The target is a DUF3291 domain-containing protein from an unclassified Erythrobacter. Its binding site runs from the end of a strand, through a loop and along a helix, and the binder is a nanobody. Every structure and binding effect described here is computed, and none has been measured.

Target sequence: MVYTVLTALKLRSPGHAPRFWWHTLRSLSQARKVPGNLSVAVNRLGDHYCTITTWENAGAMRAFAYRGAHKRAIRAFPRIATGYIHSYEGEPVSWDALMEIVTAKGRAYD

Starting nanobody: QVQLVESGGGLVQVGGSLRLSCVVSGSISGRYYMGWYRQAPGKRREMVADITPSGKTNYAGSVKGRFTISRDNAKKTSYLQMNNVKPEDTGVYYCRLLDGRDYWGQGTQVTVSS

Predicted complex (target, then binder):
Amino acid sequence: MVYTVLTALKLRSPGHAPRFWWHTLRSLSQARKVPGNLSVAVNRLGDHYCTITTWENAGAMRAFAYRGAHKRAIRAFPRIATGYIHSYEGEPVSWDALMEIVTAKGRAYD
Amino acid sequence: QVQLVESGGGLVQVGGSLRLSCVVSGSISGRYYMGWYRQAPGKRREMVADITPSGKTNYAGSVKGRFTISRDNAKKTSYLQMNNVKPEDTGVYYCRLLDGRDYWGQGTQVTVSS
């Protein structure tokens, strides 16, 4: 029973890149260390920075999401990026399918 | 409840063709992702082809140009046309549907013989 989270984020402007990457690198490092994380994969798809993370369950994902570096990233990202997030119980999808799934089913960051 | 039933598997000679079908029963919400995956003995299950909610198709590099995925939304059916099959295409082929919930079929065996 894998829990999957798909994200796709686009910078609001190039000037936000240093802050975006500082938060992103710290959040990825945190995710890989949290009990219940199964995988962390990243890729750039056009102008979107995308992630696929898998977790033992939704609880493990939430414990990661609202702590430490990722909690700080959640507070900062709305001002520096836009995009989509989608989570579900099930296996990940291919990178080629990610953008269409998050835009069709996901929650927007406006 | 949603069920996916694959059919069309079997024995096929190298260079031959085979068409797999996946019929979906039950209620599906909204537009949905469909995919075909395969698993050879002793290997991990891998994506072969998929169709996104908007209808865009994607293929694994090993099958691009030989396999074609399609779907008939009225019949709630997905097809995988396998042409010019190779020994490495042997495995169990699984249909997948993702509409916010992740559904898998039980699989159909494809065996490529020389």
């Amino acid at each position: 029973m894998v829990y999957t989270v798909l994200t796709a984020l686009k910078l609001r402007s190039p000037g936000h890149a240093p802050r975006f990457w500082w938060h992103t690198l710290r959040s990825l490092s945190q995710a890989r260390k949290v009990p219940g994380n199964l995988s962390v994969a990243v890729n750039r798809l056009g102008d979107h920075y995308c992630t696929i993370t898998t977790w033992e369950n939704a609880g493990a994902m939430r414990a990661f999401a609202y702590r430490g570096a990722h909690k700080r990233a959640i507070r900062a990202f709305p001002r520096i990026a836009t995009g989509y997030i989608h989570s579900y119980e099930g296996e990940p999808v291919s990178w080629d399918a990610l953008m269409e799934i998050v835009t069709a089913k996901g929650r927007a960051y406006d | 409840q949603v069920q996916l039933v694959e059919s069309g598997g079997g024995l096929v000679q190298v260079g031959g063709s085979l068409r797999l079908s996946c019929v979906v029963s039950g209620s599906i919400s909204g537009r949905y992702y469909m995919g075909w995956y395969r698993q050879a003995p002793g290997k991990r299950r891998e994506m072969v082809a998929d169709i996104t909610p908007s209808g865009k198709t994607n293929y694994a590099g090993s099958v691009k140009g030989r396999f074609t995925i399609s779907r008939d939304n009225a019949k709630k059916t997905s097809y995988l046309q396998m042409n010019n099959v190779k020994p490495e295409d042997t495995g169990v082929y699984y249909c997948r549907l993702l509409d916010g919930r992740d559904y898998w079929g039980q699989g159909t065996q494809v065996t490529v013989s020389s």

Residues are numbered sequentially along each chain, without an antibody numbering scheme. The nanobody's CDR3 lies against the target's strand and loop, from Tyr88 to Pro92. CDR1 and CDR2 face target Ser94 and the helix, which offers nonpolar Ala97 and Ile101, acidic Asp96 and Glu100, and basic Lys105. Each variant is made from, and compared with, the parent sequence, meaning the best nanobody so far.

The first variant changes leucine 98 to arginine and aspartate 102 to threonine in CDR3. Leu98 rests against target Tyr88, while Asp102 touches target Gly90 and hydrogen bonds to the backbone of target Glu91. Predicted binding is much weaker, and no reliable complex emerges. Placing a charge at a nonpolar contact or disturbing the backbone bond could each be responsible.

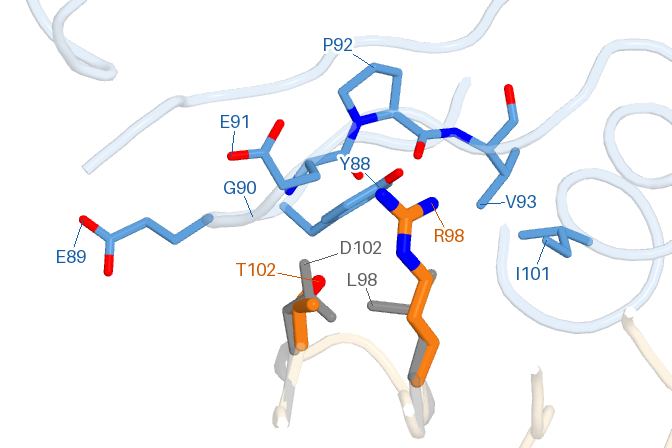
Leucine 98 to arginine and aspartate 102 to threonine, overlaid on the parent's pose near target Tyr88, Gly90 and Glu91, with old side chains gray, new ones orange and target residues blue. In every panel, a dashed line is a polar contact in that particular model; a bond that most other predictions lack is treated as absent in the text.

The next variant changes glycine 30 to serine in CDR1 and serine 54 to glycine in CDR2. Gly30 grazes target Lys105, and Ser54 hydrogen bonds to target Glu100. Predicted binding is essentially unchanged, so the parent sequence stays. Ser30 makes no lasting contact, while Gly54 reaches target Glu100 through its backbone, which may make up for the missing hydroxyl.

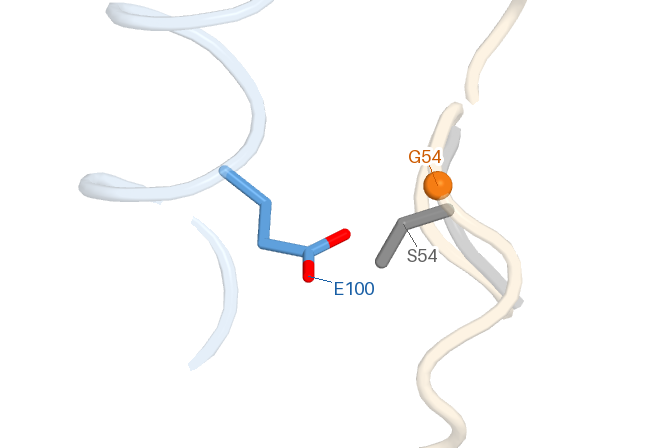
Serine 54 to glycine, beside target Glu100.

In CDR2, asparagine 58 to serine shortens a side chain that leans on target Asp96. This mutation is predicted to boost binding and joins the parent sequence. Ser58 keeps that contact and adds a hydrogen bond to target Ser94. Among other shifts, binder Arg31 gains a salt bridge with target Glu100. The smaller polar residue may let the nanobody settle more favorably against the helix.

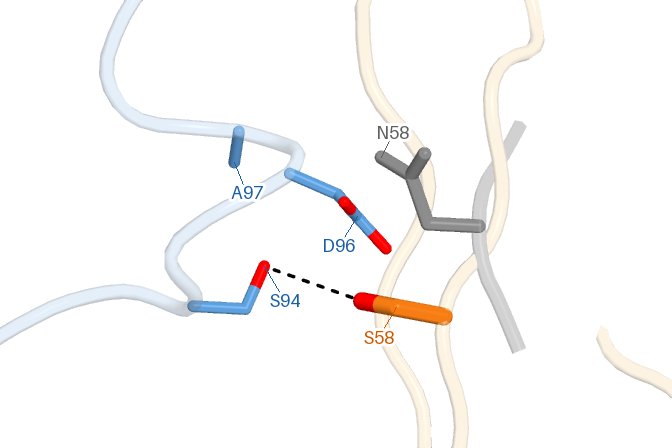
Asparagine 58 to serine, near target Ser94 and Asp96.

At the same position, serine 58 to arginine replaces the residue now touching target Ser94 and Asp96. The variant is expected to be a far weaker binder and cannot be placed on the target with confidence. Although the nearby acid might attract arginine, there is probably too little room for it.

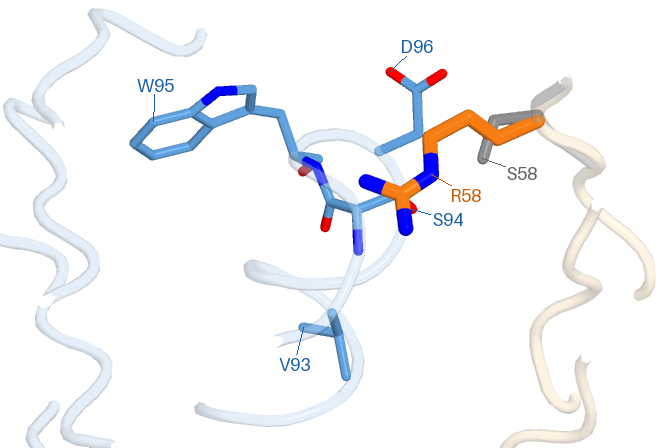
Serine 58 to arginine, overlaid on the parent's pose near target Ser94, Trp95 and Asp96.

Aspartate 50 to glycine removes a CDR2 side chain that hydrogen bonds to target Ser94. Predicted binding is sharply reduced, with no dependable binding mode. This single mutation suggests that the bond is an anchor, though glycine could also loosen the nanobody's own structure.

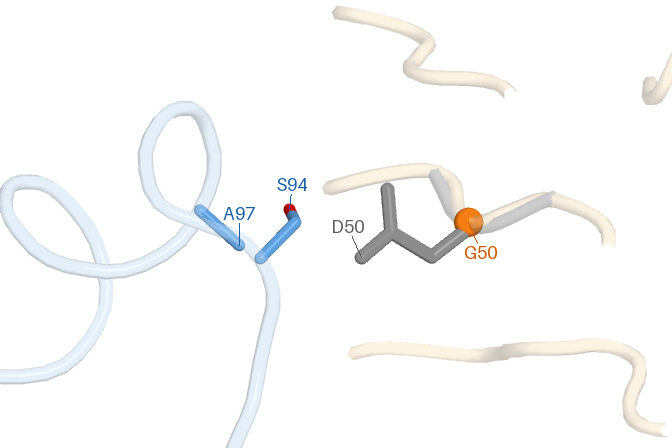
Aspartate 50 to glycine, overlaid on the parent's pose near target Ser94 and Ala97.

Another variant combines arginine 31 to asparagine with serine 58 to histidine. Arg31, in CDR1, pairs with target Glu100, and Ser58 contacts target Ser94 and Asp96. Predicted binding is weaker. Asn31 makes a backbone hydrogen bond to target Lys105 in place of the salt bridge. His58 still touches target Asp96, but neither it nor binder Asp50 bonds to target Ser94. Either set of polar losses could explain the decline.

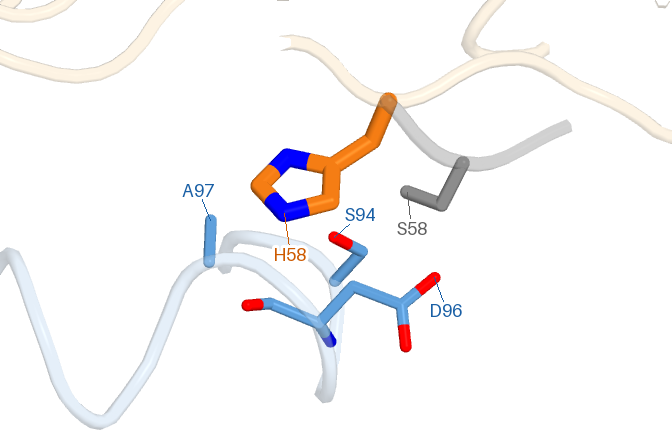
Serine 58 to histidine, near target Ser94 and Asp96.

Tyrosine 33 to tryptophan enlarges a CDR1 ring that sits on target Val93, Ala97 and Ile101. The mutation is predicted to diminish binding greatly, leaving the nanobody's placement uncertain. Tryptophan often suits nonpolar surfaces, but its double ring probably fits this patch poorly.

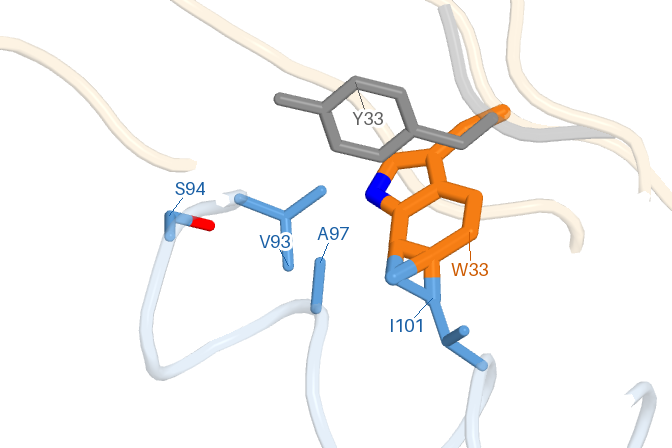
Tyrosine 33 to tryptophan, near target Val93, Ala97 and Ile101.

Two CDR2 mutations come together, proline 53 to tyrosine and lysine 56 to arginine. In the parent sequence, Pro53 touches target Glu100 and Lys56 touches target Asp96. Predicted binding is improved, and both are carried forward. The backbone of Tyr53 hydrogen bonds to target Glu100, plausibly through the amide hydrogen that proline lacks. Arg56 stays against target Asp96 and adds a bond to its backbone. Together these gains seem to outweigh the loss of the bond between binder Ser58 and target Ser94.

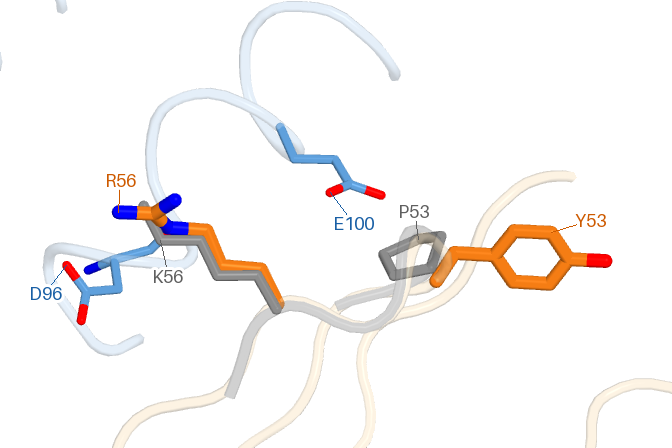
Proline 53 to tyrosine and lysine 56 to arginine, near target Asp96 and Glu100.

Serine 58 to arginine is now paired with aspartate 99 to serine in CDR3. Ser58 lies against target Asp96, while Asp99 only brushes target Lys105. Predicted binding is much weaker, and no convincing complex forms. Arg58 had a similar effect alone, so crowding there is the likeliest cause.

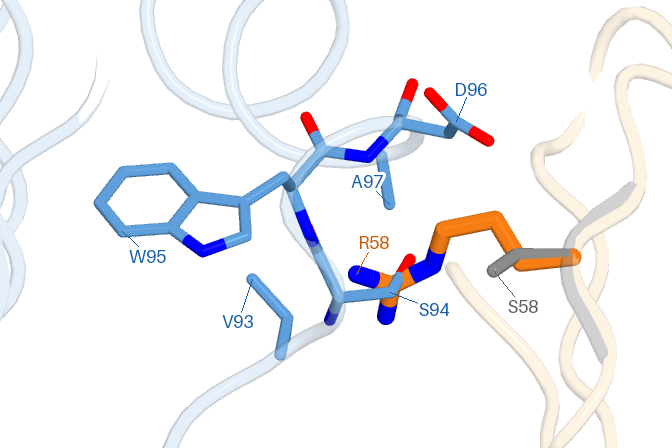
Serine 58 to arginine, overlaid on the parent's pose near target Ser94, Asp96 and Ala97.

In CDR3, glycine 100 to aspartate accompanies arginine 101 to isoleucine. Gly100 makes marginal contact with target Tyr88, and Arg101 has no stable partner on the target. This variant is expected to be a stronger binder and becomes the parent sequence. Binder Asp100 and its neighbor Asp99 both form salt bridges with target Lys105, while the new isoleucine makes no steady contact. Adding an acid and removing a positive charge probably make the loop more welcoming to the lysine, though their contributions cannot be separated.

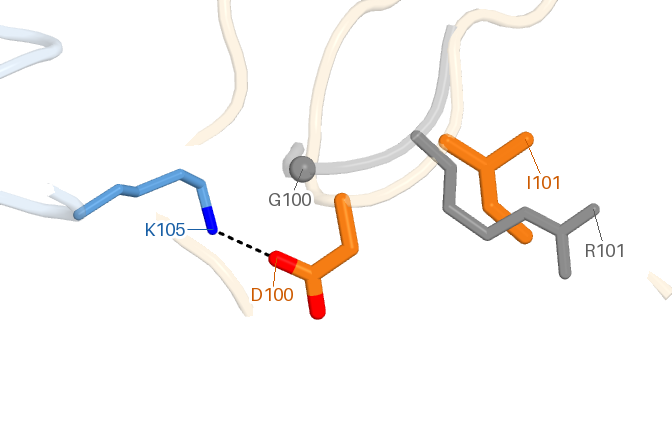
Glycine 100 to aspartate and arginine 101 to isoleucine, with target Lys105.

The following variant carries tyrosine 33 to tryptophan and aspartate 99 to serine. Tyr33 covers the target's nonpolar patch, and Asp99 now pairs with target Lys105. Predicted binding is greatly reduced. Trp33 retains only target Ile101 from the patch, Ser99 hardly reaches the lysine, and binder Asp50 loses a bond to the backbone of target Ser94. Poorer packing and a lost salt bridge likely compound each other.

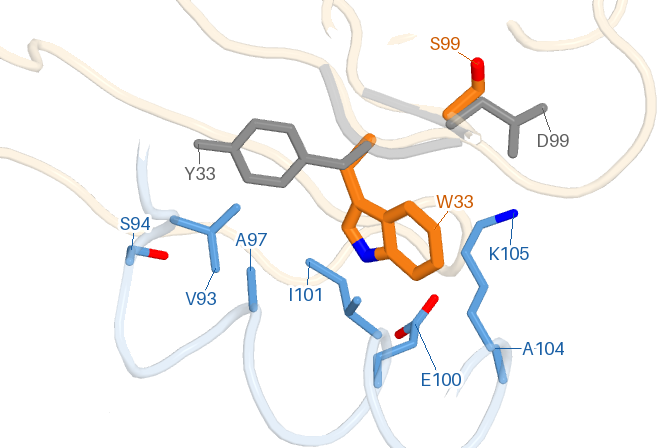
Tyrosine 33 to tryptophan and aspartate 99 to serine, near target Val93, Ala97, Ile101 and Lys105.

Arginine 31 to tyrosine and serine 54 to aspartate alter two partners of target Glu100, which Arg31 holds by a salt bridge and Ser54 by hydrogen bonds. The pair is predicted to diminish binding severely, and no trustworthy arrangement is found. Removing a positive charge while adding a negative one probably repels the glutamate.

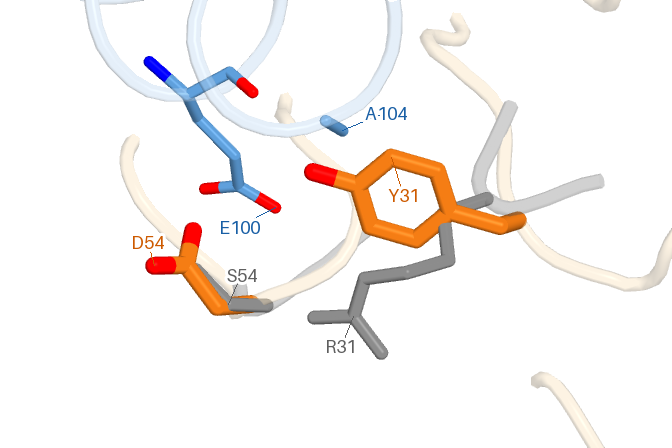
Arginine 31 to tyrosine and serine 54 to aspartate, overlaid on the parent's pose near target Glu100 and Ala104.

Tyrosine 33 to glutamate comes with aspartate 102 to asparagine. Tyr33 contacts the nonpolar patch, and Asp102 meets the target loop at Gly90 and Glu91. Predicted binding is far weaker, without a well-defined complex. Burying a charge against nonpolar residues is usually costly, and the change at the loop may add to that cost.

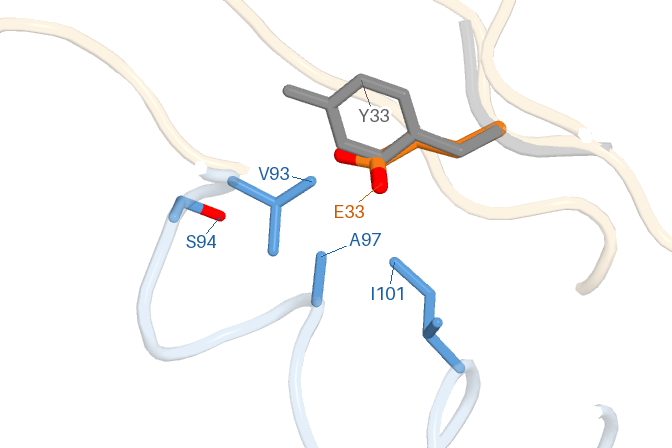
Tyrosine 33 to glutamate, overlaid on the parent's pose near target Val93, Ala97 and Ile101.

Tyrosine 33 to valine puts a small nonpolar side chain where the ring spans target Val93, Ala97 and Ile101. Predicted binding is reduced. Val33 reaches only target Ile101, which suggests that this position needs enough reach to cover the patch as well as nonpolar character.

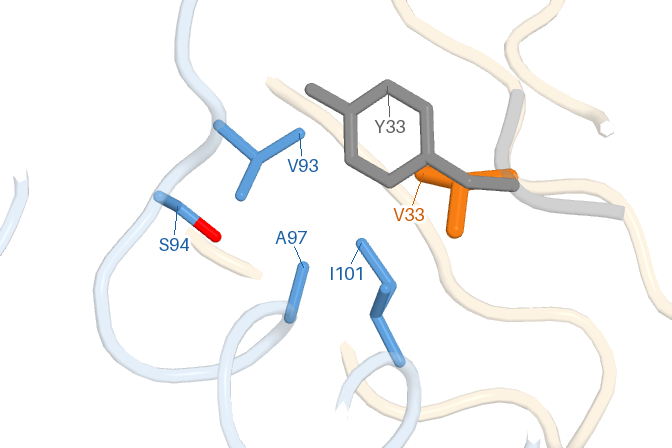
Tyrosine 33 to valine, near target Val93, Ala97 and Ile101.

Serine 58 to glycine is combined with aspartate 102 to asparagine. Ser58 touches target Asp96, and Asp102 bonds to the backbone of target Glu91. The result is expected to be a much weaker binder. Gly58 scarcely contacts the target, Asn102 bonds to the backbone of target Glu89 instead, and binder Tyr53 loses its bond to target Glu100. Binder Tyr37 gains contacts with the target loop, but these apparently cannot offset the disruption on both sides of the interface.

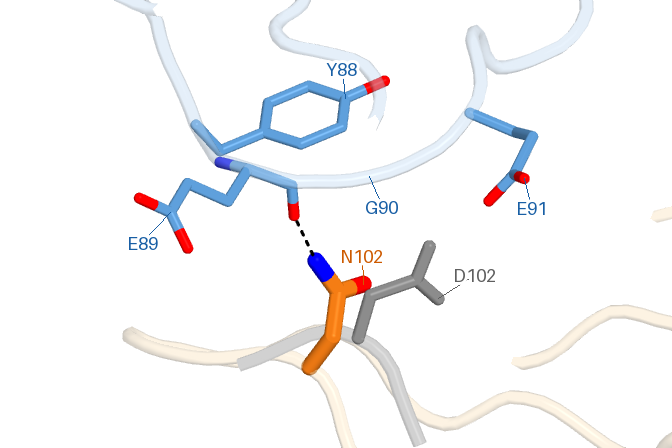
Aspartate 102 to asparagine, near target Glu89, Gly90 and Glu91.

Serine 58 to histidine and leucine 98 to tyrosine enlarge the residues resting on target Asp96 and Tyr88, respectively. Predicted binding is weaker. Yet His58 touches target Ser94 and hydrogen bonds to target Asp96, while Tyr98 contacts target Tyr88 and Lys105 and bonds to target His86. The contacts do not explain this result, a reminder that adding them need not improve a design.

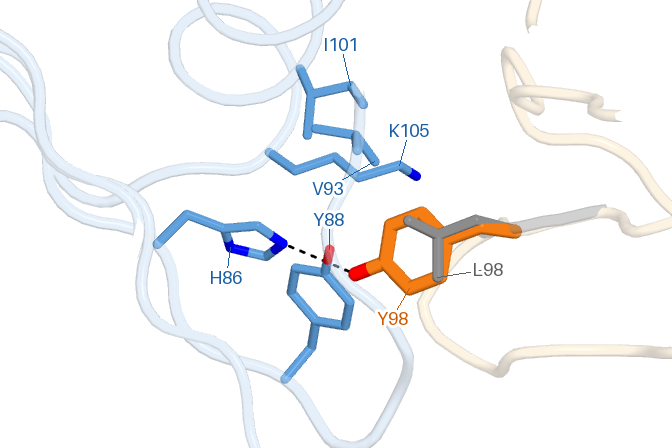
Leucine 98 to tyrosine, near target His86, Tyr88 and Lys105.

Serine 54 to tyrosine and aspartate 102 to serine replace residues that hydrogen bond to target Glu100 and the backbone of target Glu91, respectively. Predicted binding is steeply reduced, and the nanobody has no clear position on the target. A bulky ring may not fit beside the glutamate, and serine may be a poor substitute for the carboxylate at the loop.

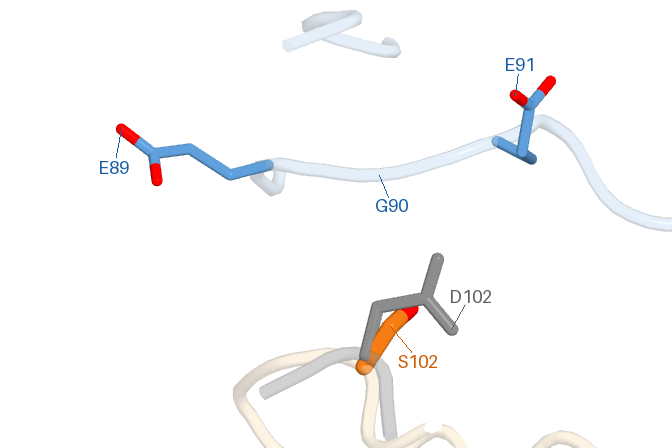
Aspartate 102 to serine, overlaid on the parent's pose near target Glu89, Gly90 and Glu91.

Isoleucine 28 to threonine in CDR1 is paired with tyrosine 53 to proline. Ile28 has no persistent target contact, whereas the backbone of Tyr53 bonds to target Glu100. These mutations are predicted to diminish binding. Thr28 likewise makes no steady contact, Pro53 only skims the glutamate, and binder Arg56 and Met47 lose a backbone bond to target Asp96 and a contact with target Ser94, respectively. Proline's inability to donate a backbone hydrogen bond is a plausible cause, although an effect of Thr28 cannot be excluded.

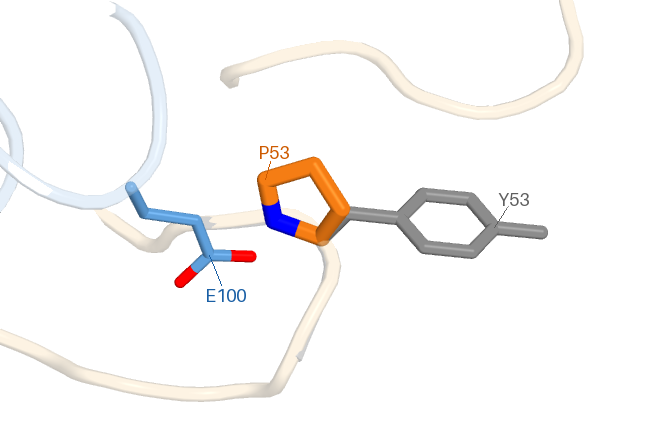
Tyrosine 53 to proline, beside target Glu100.

The best design overall carries proline 53 to tyrosine, lysine 56 to arginine, asparagine 58 to serine, glycine 100 to aspartate and arginine 101 to isoleucine. Its predicted binding is far stronger than that of the starting nanobody, and its interface is modelled with confidence.

Final nanobody: QVQLVESGGGLVQVGGSLRLSCVVSGSISGRYYMGWYRQAPGKRREMVADITYSGRTSYAGSVKGRFTISRDNAKKTSYLQMNNVKPEDTGVYYCRLLDDIDYWGQGTQVTVSS

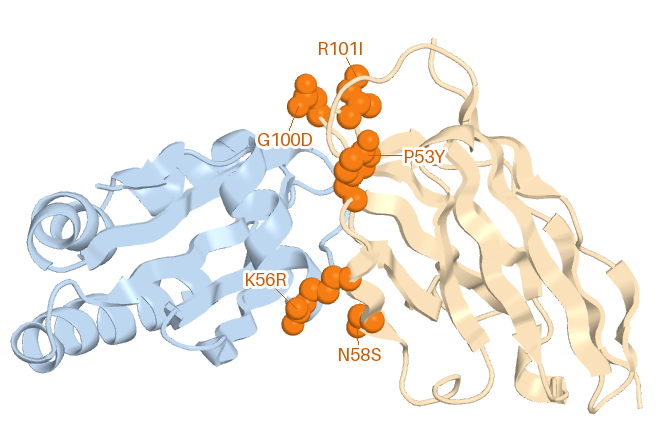
The whole final complex, with the target pale blue, the nanobody pale orange and the side chains that differ from the start as orange spheres.

Against this target, the predictions favor a well-fitted nonpolar center surrounded by matched polar contacts. Binder Tyr33 covers target Val93, Ala97 and Ile101 better than either tryptophan or valine, and binder Leu98 rests on target Tyr88. Along the target loop, the favored design keeps binder Asp50 bonded to target Ser94, with binder Arg96, Asp102 and Trp104 gathered around target Glu91.

On the helix, the predictions favor complementary charges and hydrogen bonds. Target Glu100 is met by binder Arg31, the hydroxyls of Thr52 and Ser54, and the backbone at positions 53 and 54. Target Asp96 is met by binder Arg56 and a small serine at 58, and target Lys105 by an acidic CDR3 bearing Asp99 and Asp100.

The clearest things to avoid in the binder are arginine at 58, glycine at 50, and tryptophan or valine at 33. Paired mutations also argue, less directly, against histidine at 58, proline at 53, an acidic or bulky residue at 54, and replacing Arg31, Leu98, Asp99 or Asp102.